Biochemist: How does the starting nanobody sit on its target, a putative ester cyclase?

The target sequence is: MLADPAAQAYTQEELRNLEVVRALRRATVEGRKAYMSPGVRIHRRGMAHLAARSGASYTPEGLPDRADEIHAMIAKGDRVWAVWTIHATHDGHLFGQEPTGRPVEVLEVGIWRLADGKVVEAWFLADEYALAQTFGLLP

The starting nanobody is: QVQLVESGGGLVQVGGSLRLSCVVSGSVSNMLEVGWYRQAPGKRREMVADIWIDGDAEYAGSVKGRFTISRDNAKKTSYLQMNNVKPEDTGVYYCRLLSGPVYWGQGTQVTVSS

Folding the sequences together gives this model.
């Protein structure tokens, strides 16, 4: 029987990077700045398109009860990957719309690249199509 | 394969104590986060407690101050000490491990009797 390939030891740097991402994900929006390097690059093209179509950016006040259910999180080298489901209720103003009370259930993937304990680059992809359908932002 | 085996469940009187254990077996290079979740009939599975690899623990508000999570990395075991139990603590308790993927145990029943 071959060893389970998913059962790998992390280096100390990888463990440190996992701890940074855990802390960042638990922090307030303001608190997250402490984990970002100057000039950090964040890639959220899908969400940027939703913001452009609605004329309003995502705000956490739109989903005040948001909870993320982590399905996986791994580190390799200077990167951390995670996949989660966002569980929320549309109970605040979001994408230019008044609260509807409808459930929001969307999958999101994130990748963080870190250096010296700080995020230097990140990529996020959510199910923006499902969000657009929920908020009437697509035909 | 990775297996999580819960033990220590059973019947406990209101106000009493119970200790649950979860032993992780199989090829696991790390136990990044270990947790305990519970599910009452007709309800969603809910987080009870989590403990990160560095020992940082978090608790659901309903159990804070009554339950304590701990871990023994050498034994690949986590523990949930349940003190001053209440009827609402009744449910199936599941061990959860984050080690890259998330793994779940099969659950152990805890029943709080009046």
């Amino acid at each position: 029987m071959l060893a389970d390939p998913a059962a790998q030891a992390y280096t100390q740097e990888e463990l440190r990077n996992l701890e940074v991402v855990r802390a960042l994900r638990r922090a307030t929006v303001e608190g997250r700045k402490a984990y970002m390097s100057p000039g950090v690059r964040i890639h959220r093209r899908g969400m940027a398109h939703l913001a452009a179509r609605s004329g309003a950016s995502y705000t956490p006040e739109g989903l005040p009860d948001r909870a993320d259910e982590i399905h996986a999180m791994i580190a390799k080298g200077d990167r951390v990957w995670a996949v989660w489901t966002i569980h929320a209720t549309h109970d605040g103003h979001l994408f230019g719309q008044e609260p509807t009370g409808r459930p929001v259930e969307v999958l999101e993937v994130g990748i963080w690249r870190l250096a010296d304990g700080k995020v230097v680059e990140a990529w996020f992809l959510a199910d923006e199509y499902a969000l657009a359908q929920t908020f009437g932002l697509l035909p | 394969q990775v297996q999580l085996v819960e033990s220590g469940g059973g019947l406990v009187q209101v106000g009493g104590s119970l200790r649950l254990s979860c032993v992780v077996s199989g090829s696991v290079s790390n136990m990044l986060e270990v947790g305990w979740y519970r599910q009452a009939p007709g309800k969603r599975r809910e987080m009870v407690a989590d403990i990160w690899i560095d020992g940082d623990a978090e608790y659901a508000g309903s159990v804070k101050g009554r339950f304590t999570i701990s871990r023994d990395n050498a034994k690949k075991t986590s523990y949930l000490q349940m003190n001053n139990v209440k009827p609402e603590d009744t449910g199936v308790y599941y061990c959860r491990l984050l080690s890259g993927p998330v793994y779940w145990g099969q659950g152990t029943q805890v029943t709080v009797s009046s």

Structural biologist: The structures and binding outcomes here are all computational estimates, and none has been measured. Numbering runs sequentially along each chain, not by an antibody scheme.

In the binder's CDR1, Ser29, Asn30 and Leu32 rest against target Gln8, Tyr10 and Leu18. Binder Trp52, in CDR2, lies across a target helix whose Arg22 and Arg26 attract binder Glu33, Asp56 and Glu58. CDR3 hydrogen-bonds to the backbone of a target strand from Ile70 to Met73. This design is our first reference.

Biochemist: Binder Ser27 only grazes target Ala3. Does binding get worse or better with Ser27Ile?

Structural biologist: Far worse, by prediction. No reliable bound arrangement emerges, and that faint original contact doesn't explain why.

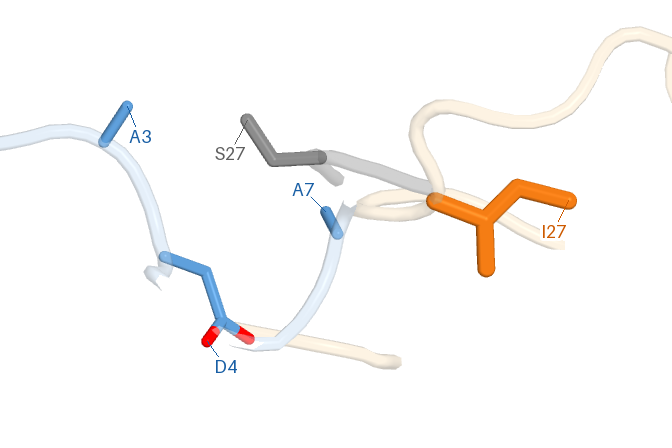
Ser27Ile is overlaid on the reference pose near target Ala3, Asp4 and Ala7, with the old side chain gray, the new one orange and the target's residues blue. Here and below, any dashes link polar atoms that lie close in one sampled model; only those that persist from model to model count as bonds in the text.

Biochemist: Binder Ser29 leans on target Gln8 and hydrogen-bonds to its backbone. What would you expect from Ser29Trp together with Ser27Tyr?

Structural biologist: Much weaker predicted binding, with the binder's placement uncertain. Two large rings may crowd the target's N-terminal segment, though neither can be blamed alone.

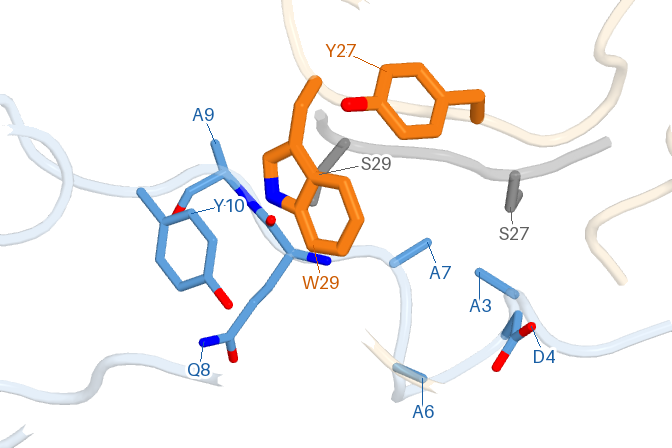
Ser29Trp and Ser27Tyr are overlaid on the reference pose near target Ala3, Gln8 and Tyr10.

Biochemist: Ser27Tyr, Ser29His and Asp56Trp replace the same serines, plus an aspartate salt-bridged to target Arg22 and Arg26. Gain, loss, or wash?

Structural biologist: A large computed loss. The variant finds no convincing seat on the target, perhaps because it disturbs two contact patches at once.

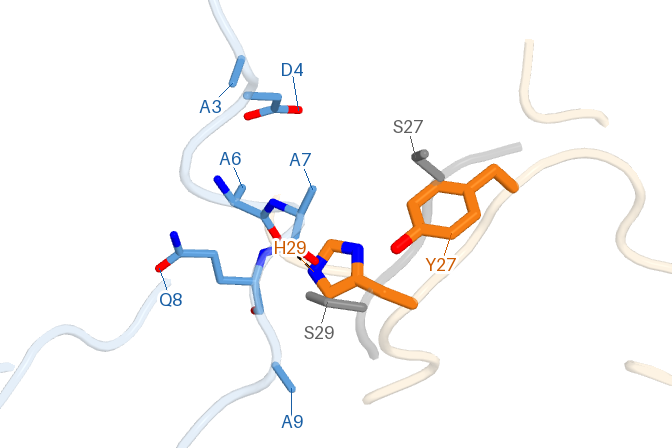
Ser29His and Ser27Tyr appear with target Ala3, Ala7 and Gln8.

Biochemist: Binder Ser29 meets target Gln8, Asn30 meets target Tyr10, and Gly100 pairs its backbone with target Met73. Would combining Ser29Thr, Asn30Phe and Gly100Leu give me a better binder?

Structural biologist: No, a far worse one is predicted, with no dependable complex to inspect. The added bulk may not fit where these loops approach the target.

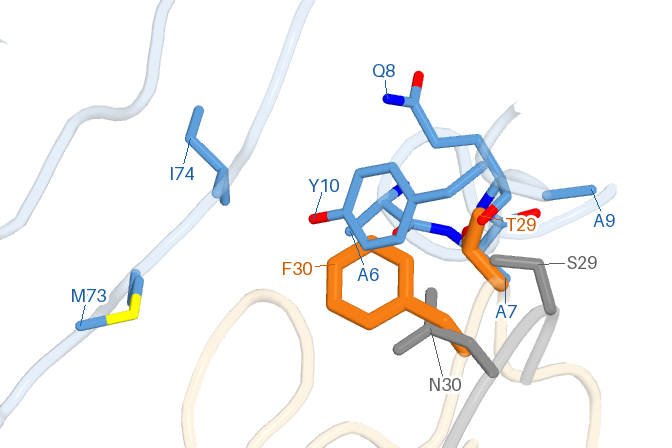
Asn30Phe and Ser29Thr are overlaid on the reference pose near target Gln8, Tyr10 and Met73.

Biochemist: What happens to binding with Asp56Trp alone, replacing that partner of both target arginines?

Structural biologist: It is predicted to go down. Binder Trp56 merely brushes target Arg22, although Trp52 gains a hydrogen bond to target Glu19. Giving up the salt bridges with so little in return probably explains the cost.

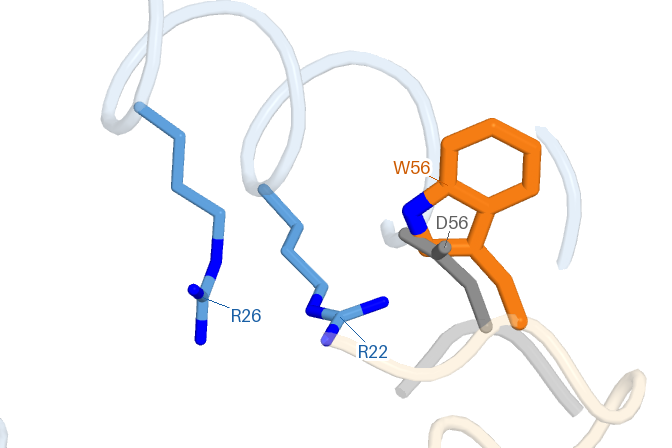
Asp56Trp appears with target Arg22 and Arg26.

Biochemist: Now combine Asp56Trp with Asn30Thr, beside target Tyr10, and Glu58Tyr, which replaces an acid paired with target Arg26. Does that weaken or strengthen the grip?

Structural biologist: Neither; the modelled grip is essentially unchanged, so the starting design remains the reference. Binder Thr30 still meets target Tyr10, Trp56 skims target Arg22, and Leu98 leaves target Ala72. Binder Tyr58 lies against both arginines. Aromatic rings suit arginine's flat, charged group, which may offset the missing salt bridges, but Thr30 could also contribute.

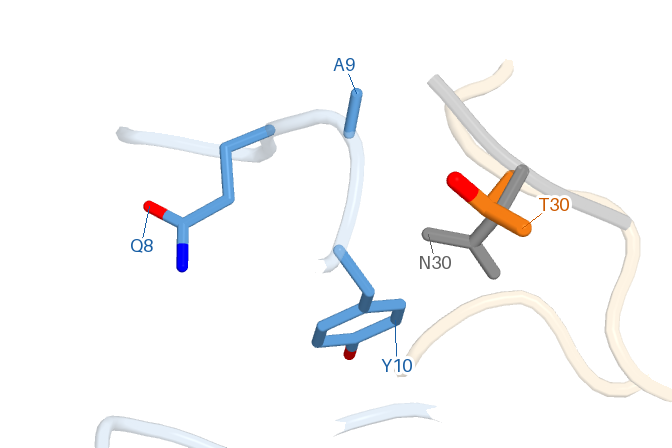
Asn30Thr appears with target Gln8, Ala9 and Tyr10.

Biochemist: Binder Ile53 hardly reaches target Leu15, while Gly100 bonds to target Met73. Is binding worse or better with Ile53His and Gly100Val?

Structural biologist: Worse, the prediction says. Binder His53 only grazes target Leu15 and Glu19. Val100 contacts target Ile74 but lacks the backbone bond, while binder Leu98 loses target Ala72 and Met73, and Asn30 loses target Tyr10. A branched side chain at 100 may push CDR3 off the strand, though its effect isn't isolated.

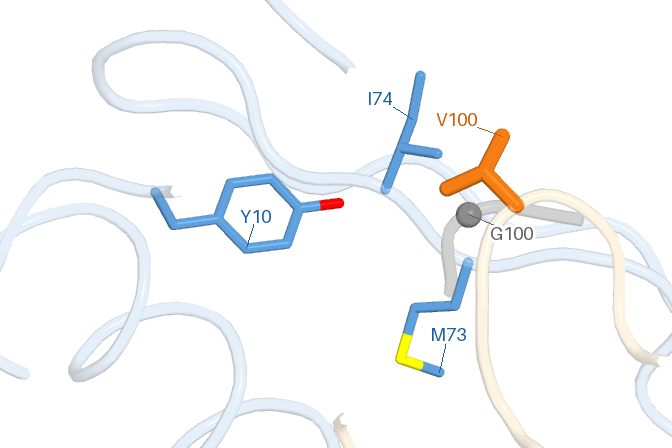
Gly100Val appears with target Tyr10, Met73 and Ile74.

Biochemist: Binder Pro101 makes only glancing contact with target His71 and Ala72. What would you expect Pro101Leu to do to binding?

Structural biologist: Strengthen it, according to the prediction, and this becomes the reference. Binder Leu101 settles against target Pro5. Binder Ser99 now meets target Ala6, Tyr103 hydrogen-bonds to target Asp4, and Asn30 bonds to the backbone of target Tyr10. Leucine's longer reach and freer backbone plausibly help the loop engage the target's N-terminal segment.

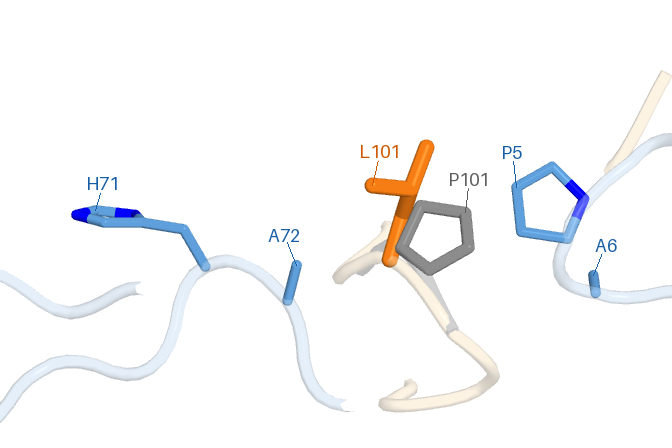
Pro101Leu appears with target Pro5, Ala6, His71 and Ala72.

Biochemist: Binder Glu58 salt-bridges target Arg26, and Val102 holds target His71 through packing and a backbone bond. Quick check on Glu58Asp with Val102Ala: gain, loss, or wash?

Structural biologist: A predicted gain, and both mutations join the reference. The shorter residues keep those contacts. Binder Asp50 gains a salt bridge to target Arg22, and Ser29 and Gly100 gain hydrogen bonds to target Ala6 and Asp4, although the recently added contacts of binder Asn30, Ser99 and Leu101 go. Smaller side chains may let the binder seat better; I can't credit either separately.

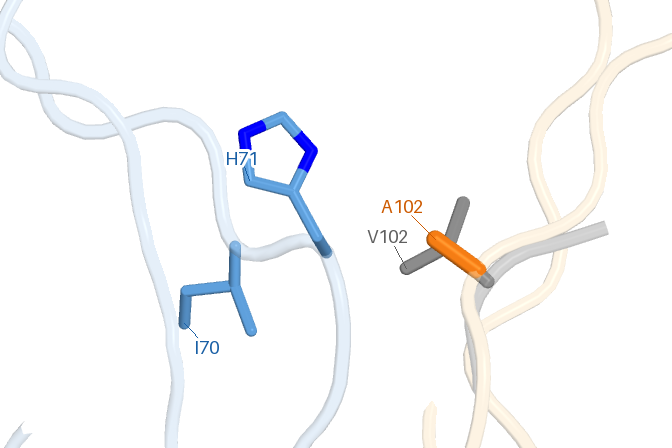
Val102Ala appears with target Ile70 and His71.

Biochemist: Binder Leu101 now touches and bonds to target Asp4, with Ala102 on target His71. Would ordering Leu101Tyr with Ala102Ile give me a better binder?

Structural biologist: No, it is computed to be worse. Tyr101 contacts target Pro5 and Ala72, while Ile102 keeps target His71 and adds Ile70. CDR1 rearranges its contacts, binder Glu33 loses its salt bridge to target Arg22, and binder Arg44 leaves target His87. Extra bulk along the strand may shift the binder at a cost elsewhere.

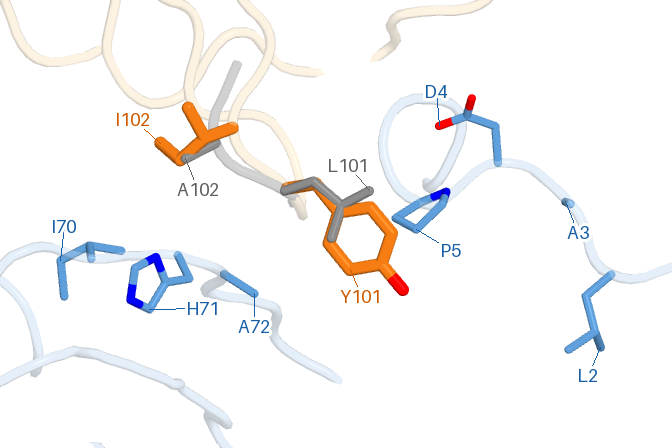
Leu101Tyr and Ala102Ile appear with target Asp4, Pro5, Ile70, His71 and Ala72.

Biochemist: Binder Ser29 bonds to the target backbone at Ala6, Ala7 and Gln8, and Glu33 pairs with target Arg22. What happens with Ser29Lys and Glu33Tyr?

Structural biologist: Predicted binding drops sharply. Lys29 rests on target Ala7 and Gln8 without those hydrogen bonds, and Tyr33 finds no lasting partner. Binder Asp50 also loses target Arg22, while Trp52 trades target Leu18 for Met73. The lost polar contacts probably outweigh the new packing.

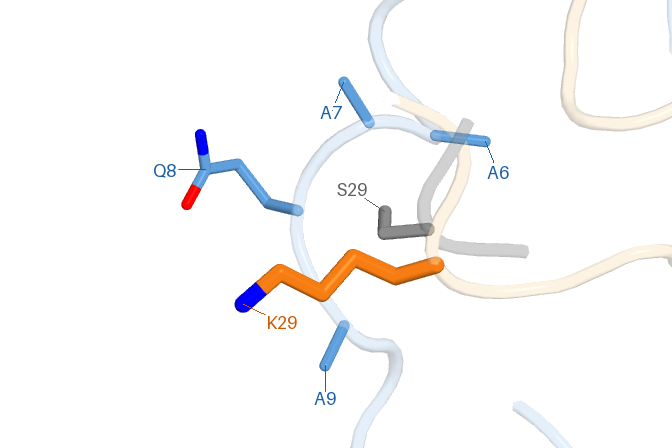
Ser29Lys appears with target Ala6, Ala7, Gln8 and Ala9.

Biochemist: Binder Arg96 bonds to the backbone of target Ile70, and Gly100 to target Asp4 and Met73. Do Arg96Asn and Gly100Leu together weaken or strengthen the grip?

Structural biologist: They greatly weaken the modelled grip, leaving no trustworthy placement. Asparagine may be too short to reach the strand, and leucine too large to fit beside it.

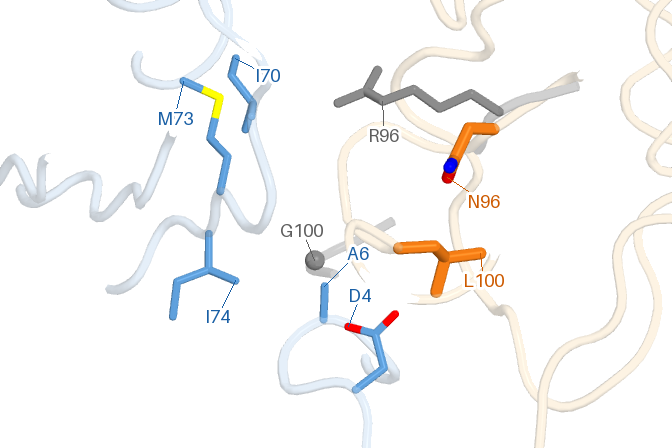
Gly100Leu and Arg96Asn are overlaid on the reference pose near target Asp4, Ile70 and Met73.

Biochemist: Binder Asn30 bonds to target Ala6 and Gln8 and touches Tyr10, Asp56 pairs with both target arginines, and Gly100 has those same bonds. Asn30Val, Asp56Thr and Gly100Ala: gain, loss, or wash?

Structural biologist: A computed gain, so all three enter the reference. Val30 nestles against target Ala6 and Tyr10, and Ala100 keeps the bond to target Met73, though not Asp4. Thr56 has no stable contact, but binder Glu33 picks up target Arg26. Binder Arg44, Leu98 and Leu101 lose some packing. Valine may suit that nonpolar patch while other acids cover for Asp56, but the individual contributions are unresolved.

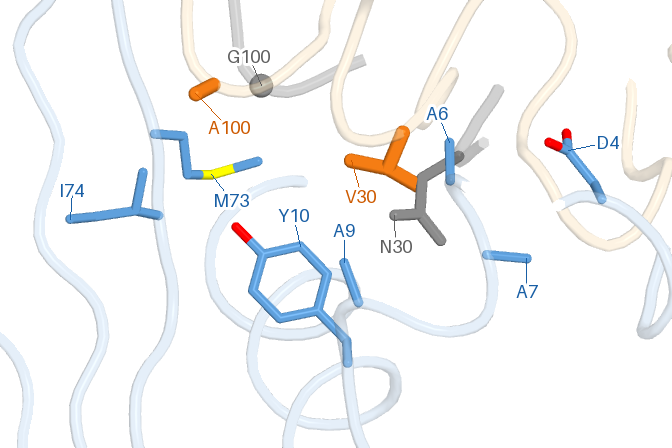
Gly100Ala and Asn30Val appear with target Ala6, Tyr10 and Met73.

Biochemist: Binder Trp52 covers target Leu18, Glu19 and Arg22 and bonds to Glu19, while Arg96 holds target Ile70. Worse or better with Trp52Ala and Arg96Gly?

Structural biologist: Far worse in the prediction, which cannot place the binder with any certainty. Stripping both side chains probably removes support at the helix and the strand together.

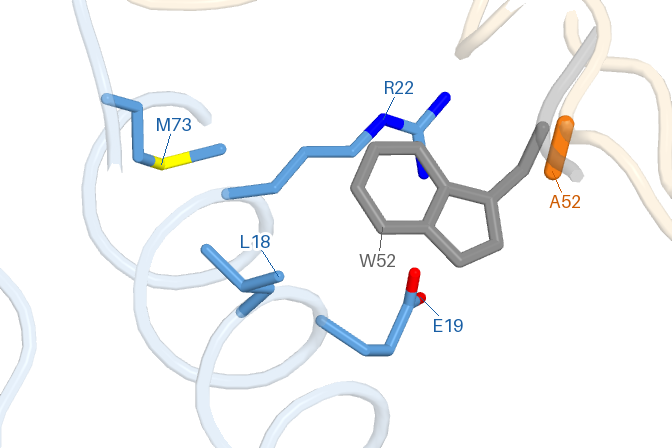
Trp52Ala is overlaid on the reference pose near target Leu18, Glu19, Arg22 and Met73.

Biochemist: Binder Val28 has no persistent contact with the target. What would Val28Leu do to binding, if anything?

Structural biologist: Essentially nothing is predicted, and the reference stays. Leu28 doesn't engage the target either, which probably explains it, although binder Val30 adds a contact with target Ala9.

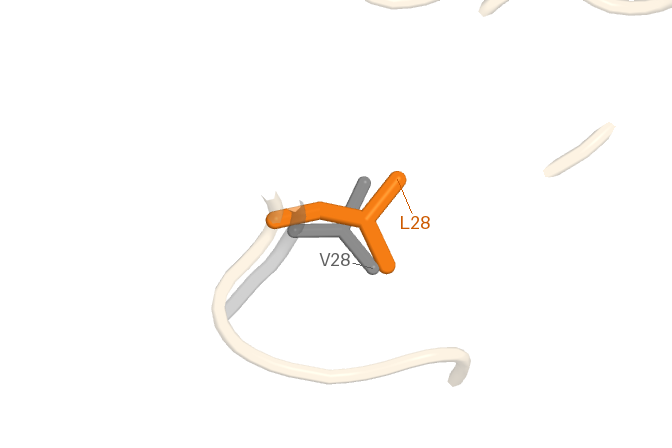
Val28Leu appears with no target residue near enough to draw.

Biochemist: Binder Leu101 now just skims target His71 and Ala72. Would Leu101Tyr alone give me a better binder?

Structural biologist: No, an equivalent one by prediction, so leucine stays. Tyr101 contacts target Pro5 and Ala72, and its backbone and that of binder Ala100 bond to target Asp4, without evident benefit. This hints that Ala102Ile drives the loss in the earlier pair, though the reference differs.

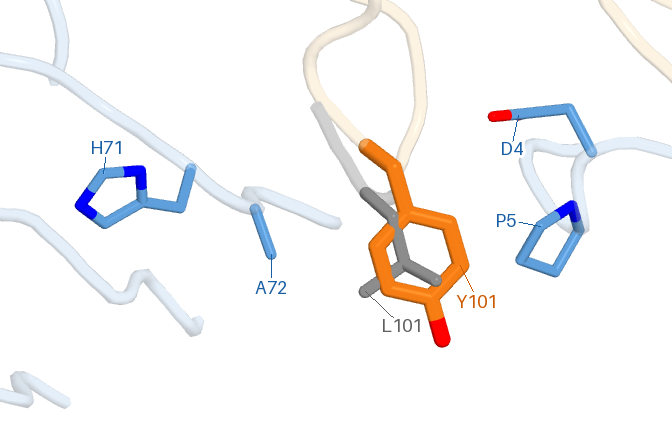
Leu101Tyr appears with target Asp4, Pro5, His71 and Ala72.

Biochemist: Binder Val30 sits against target Ala6 and Tyr10. What happens to binding with Val30Leu?

Structural biologist: It is expected to stay put, and valine is kept. Leu30 retains target Tyr10 but loses Ala6. Binder Ser27 and Ala100 gain backbone bonds to target Asp4, and Arg44 regains target His87. These changes may simply balance out.

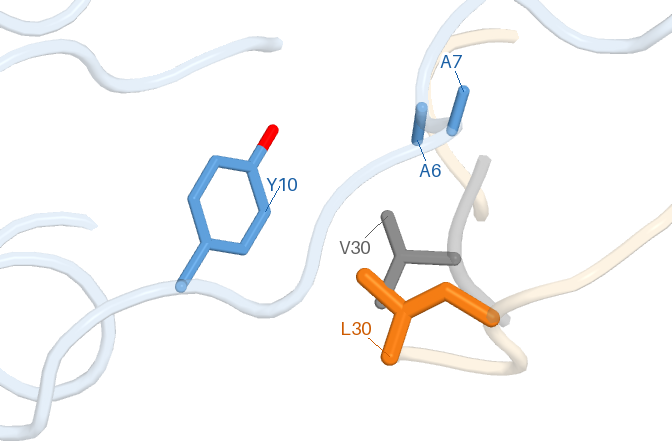
Val30Leu appears with target Ala6, Ala7 and Tyr10.

Biochemist: Which design comes out best overall?

Structural biologist: The one carrying Asn30Val, Asp56Thr, Glu58Asp, Gly100Ala, Pro101Leu and Val102Ala. It is predicted to bind far better than the start, and its interface is modelled with confidence.

Its sequence is: QVQLVESGGGLVQVGGSLRLSCVVSGSVSVMLEVGWYRQAPGKRREMVADIWIDGTADYAGSVKGRFTISRDNAKKTSYLQMNNVKPEDTGVYYCRLLSALAYWGQGTQVTVSS

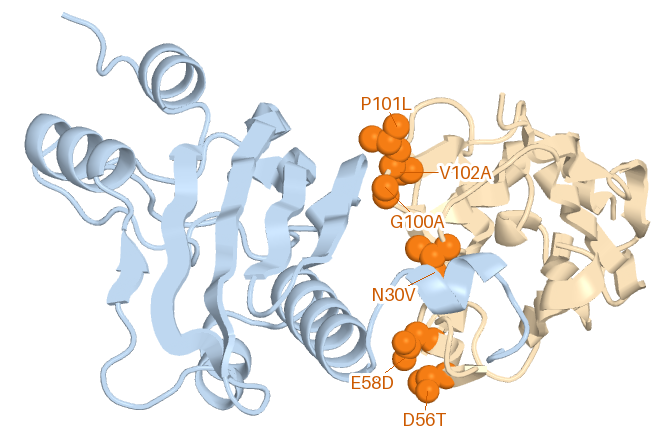
The whole final complex shows the target in pale blue and the binder in pale orange, with side chains that differ from the start as orange spheres.

Biochemist: So what does this target want from a binder?

Structural biologist: The predictions favor acidic side chains around target Arg22 and Arg26, here binder Glu33, Asp50 and Asp58, beside a broad aromatic, Trp52, on the same helix. With that cluster in place, position 56 can do without a charge.

Along the target strand, they favor small residues at binder 100 and 102, pairing backbones with target Met73 and His71, while binder Arg96 and Leu98 hold target Ile70. At binder 101, leucine is preferred to proline, and tyrosine does about as well as leucine. Modest nonpolar residues at binder 30 and 32 cover target Tyr10, and framework Arg44 and Trp104 add polar contacts with target Asp65 and Glu69.

The predictions disfavor isoleucine at binder 27 and removing an acid without compensation. Judging only from combined mutations, they also disfavor bulk at binder 29, anything larger than alanine at 100, and trimming Trp52 and Arg96.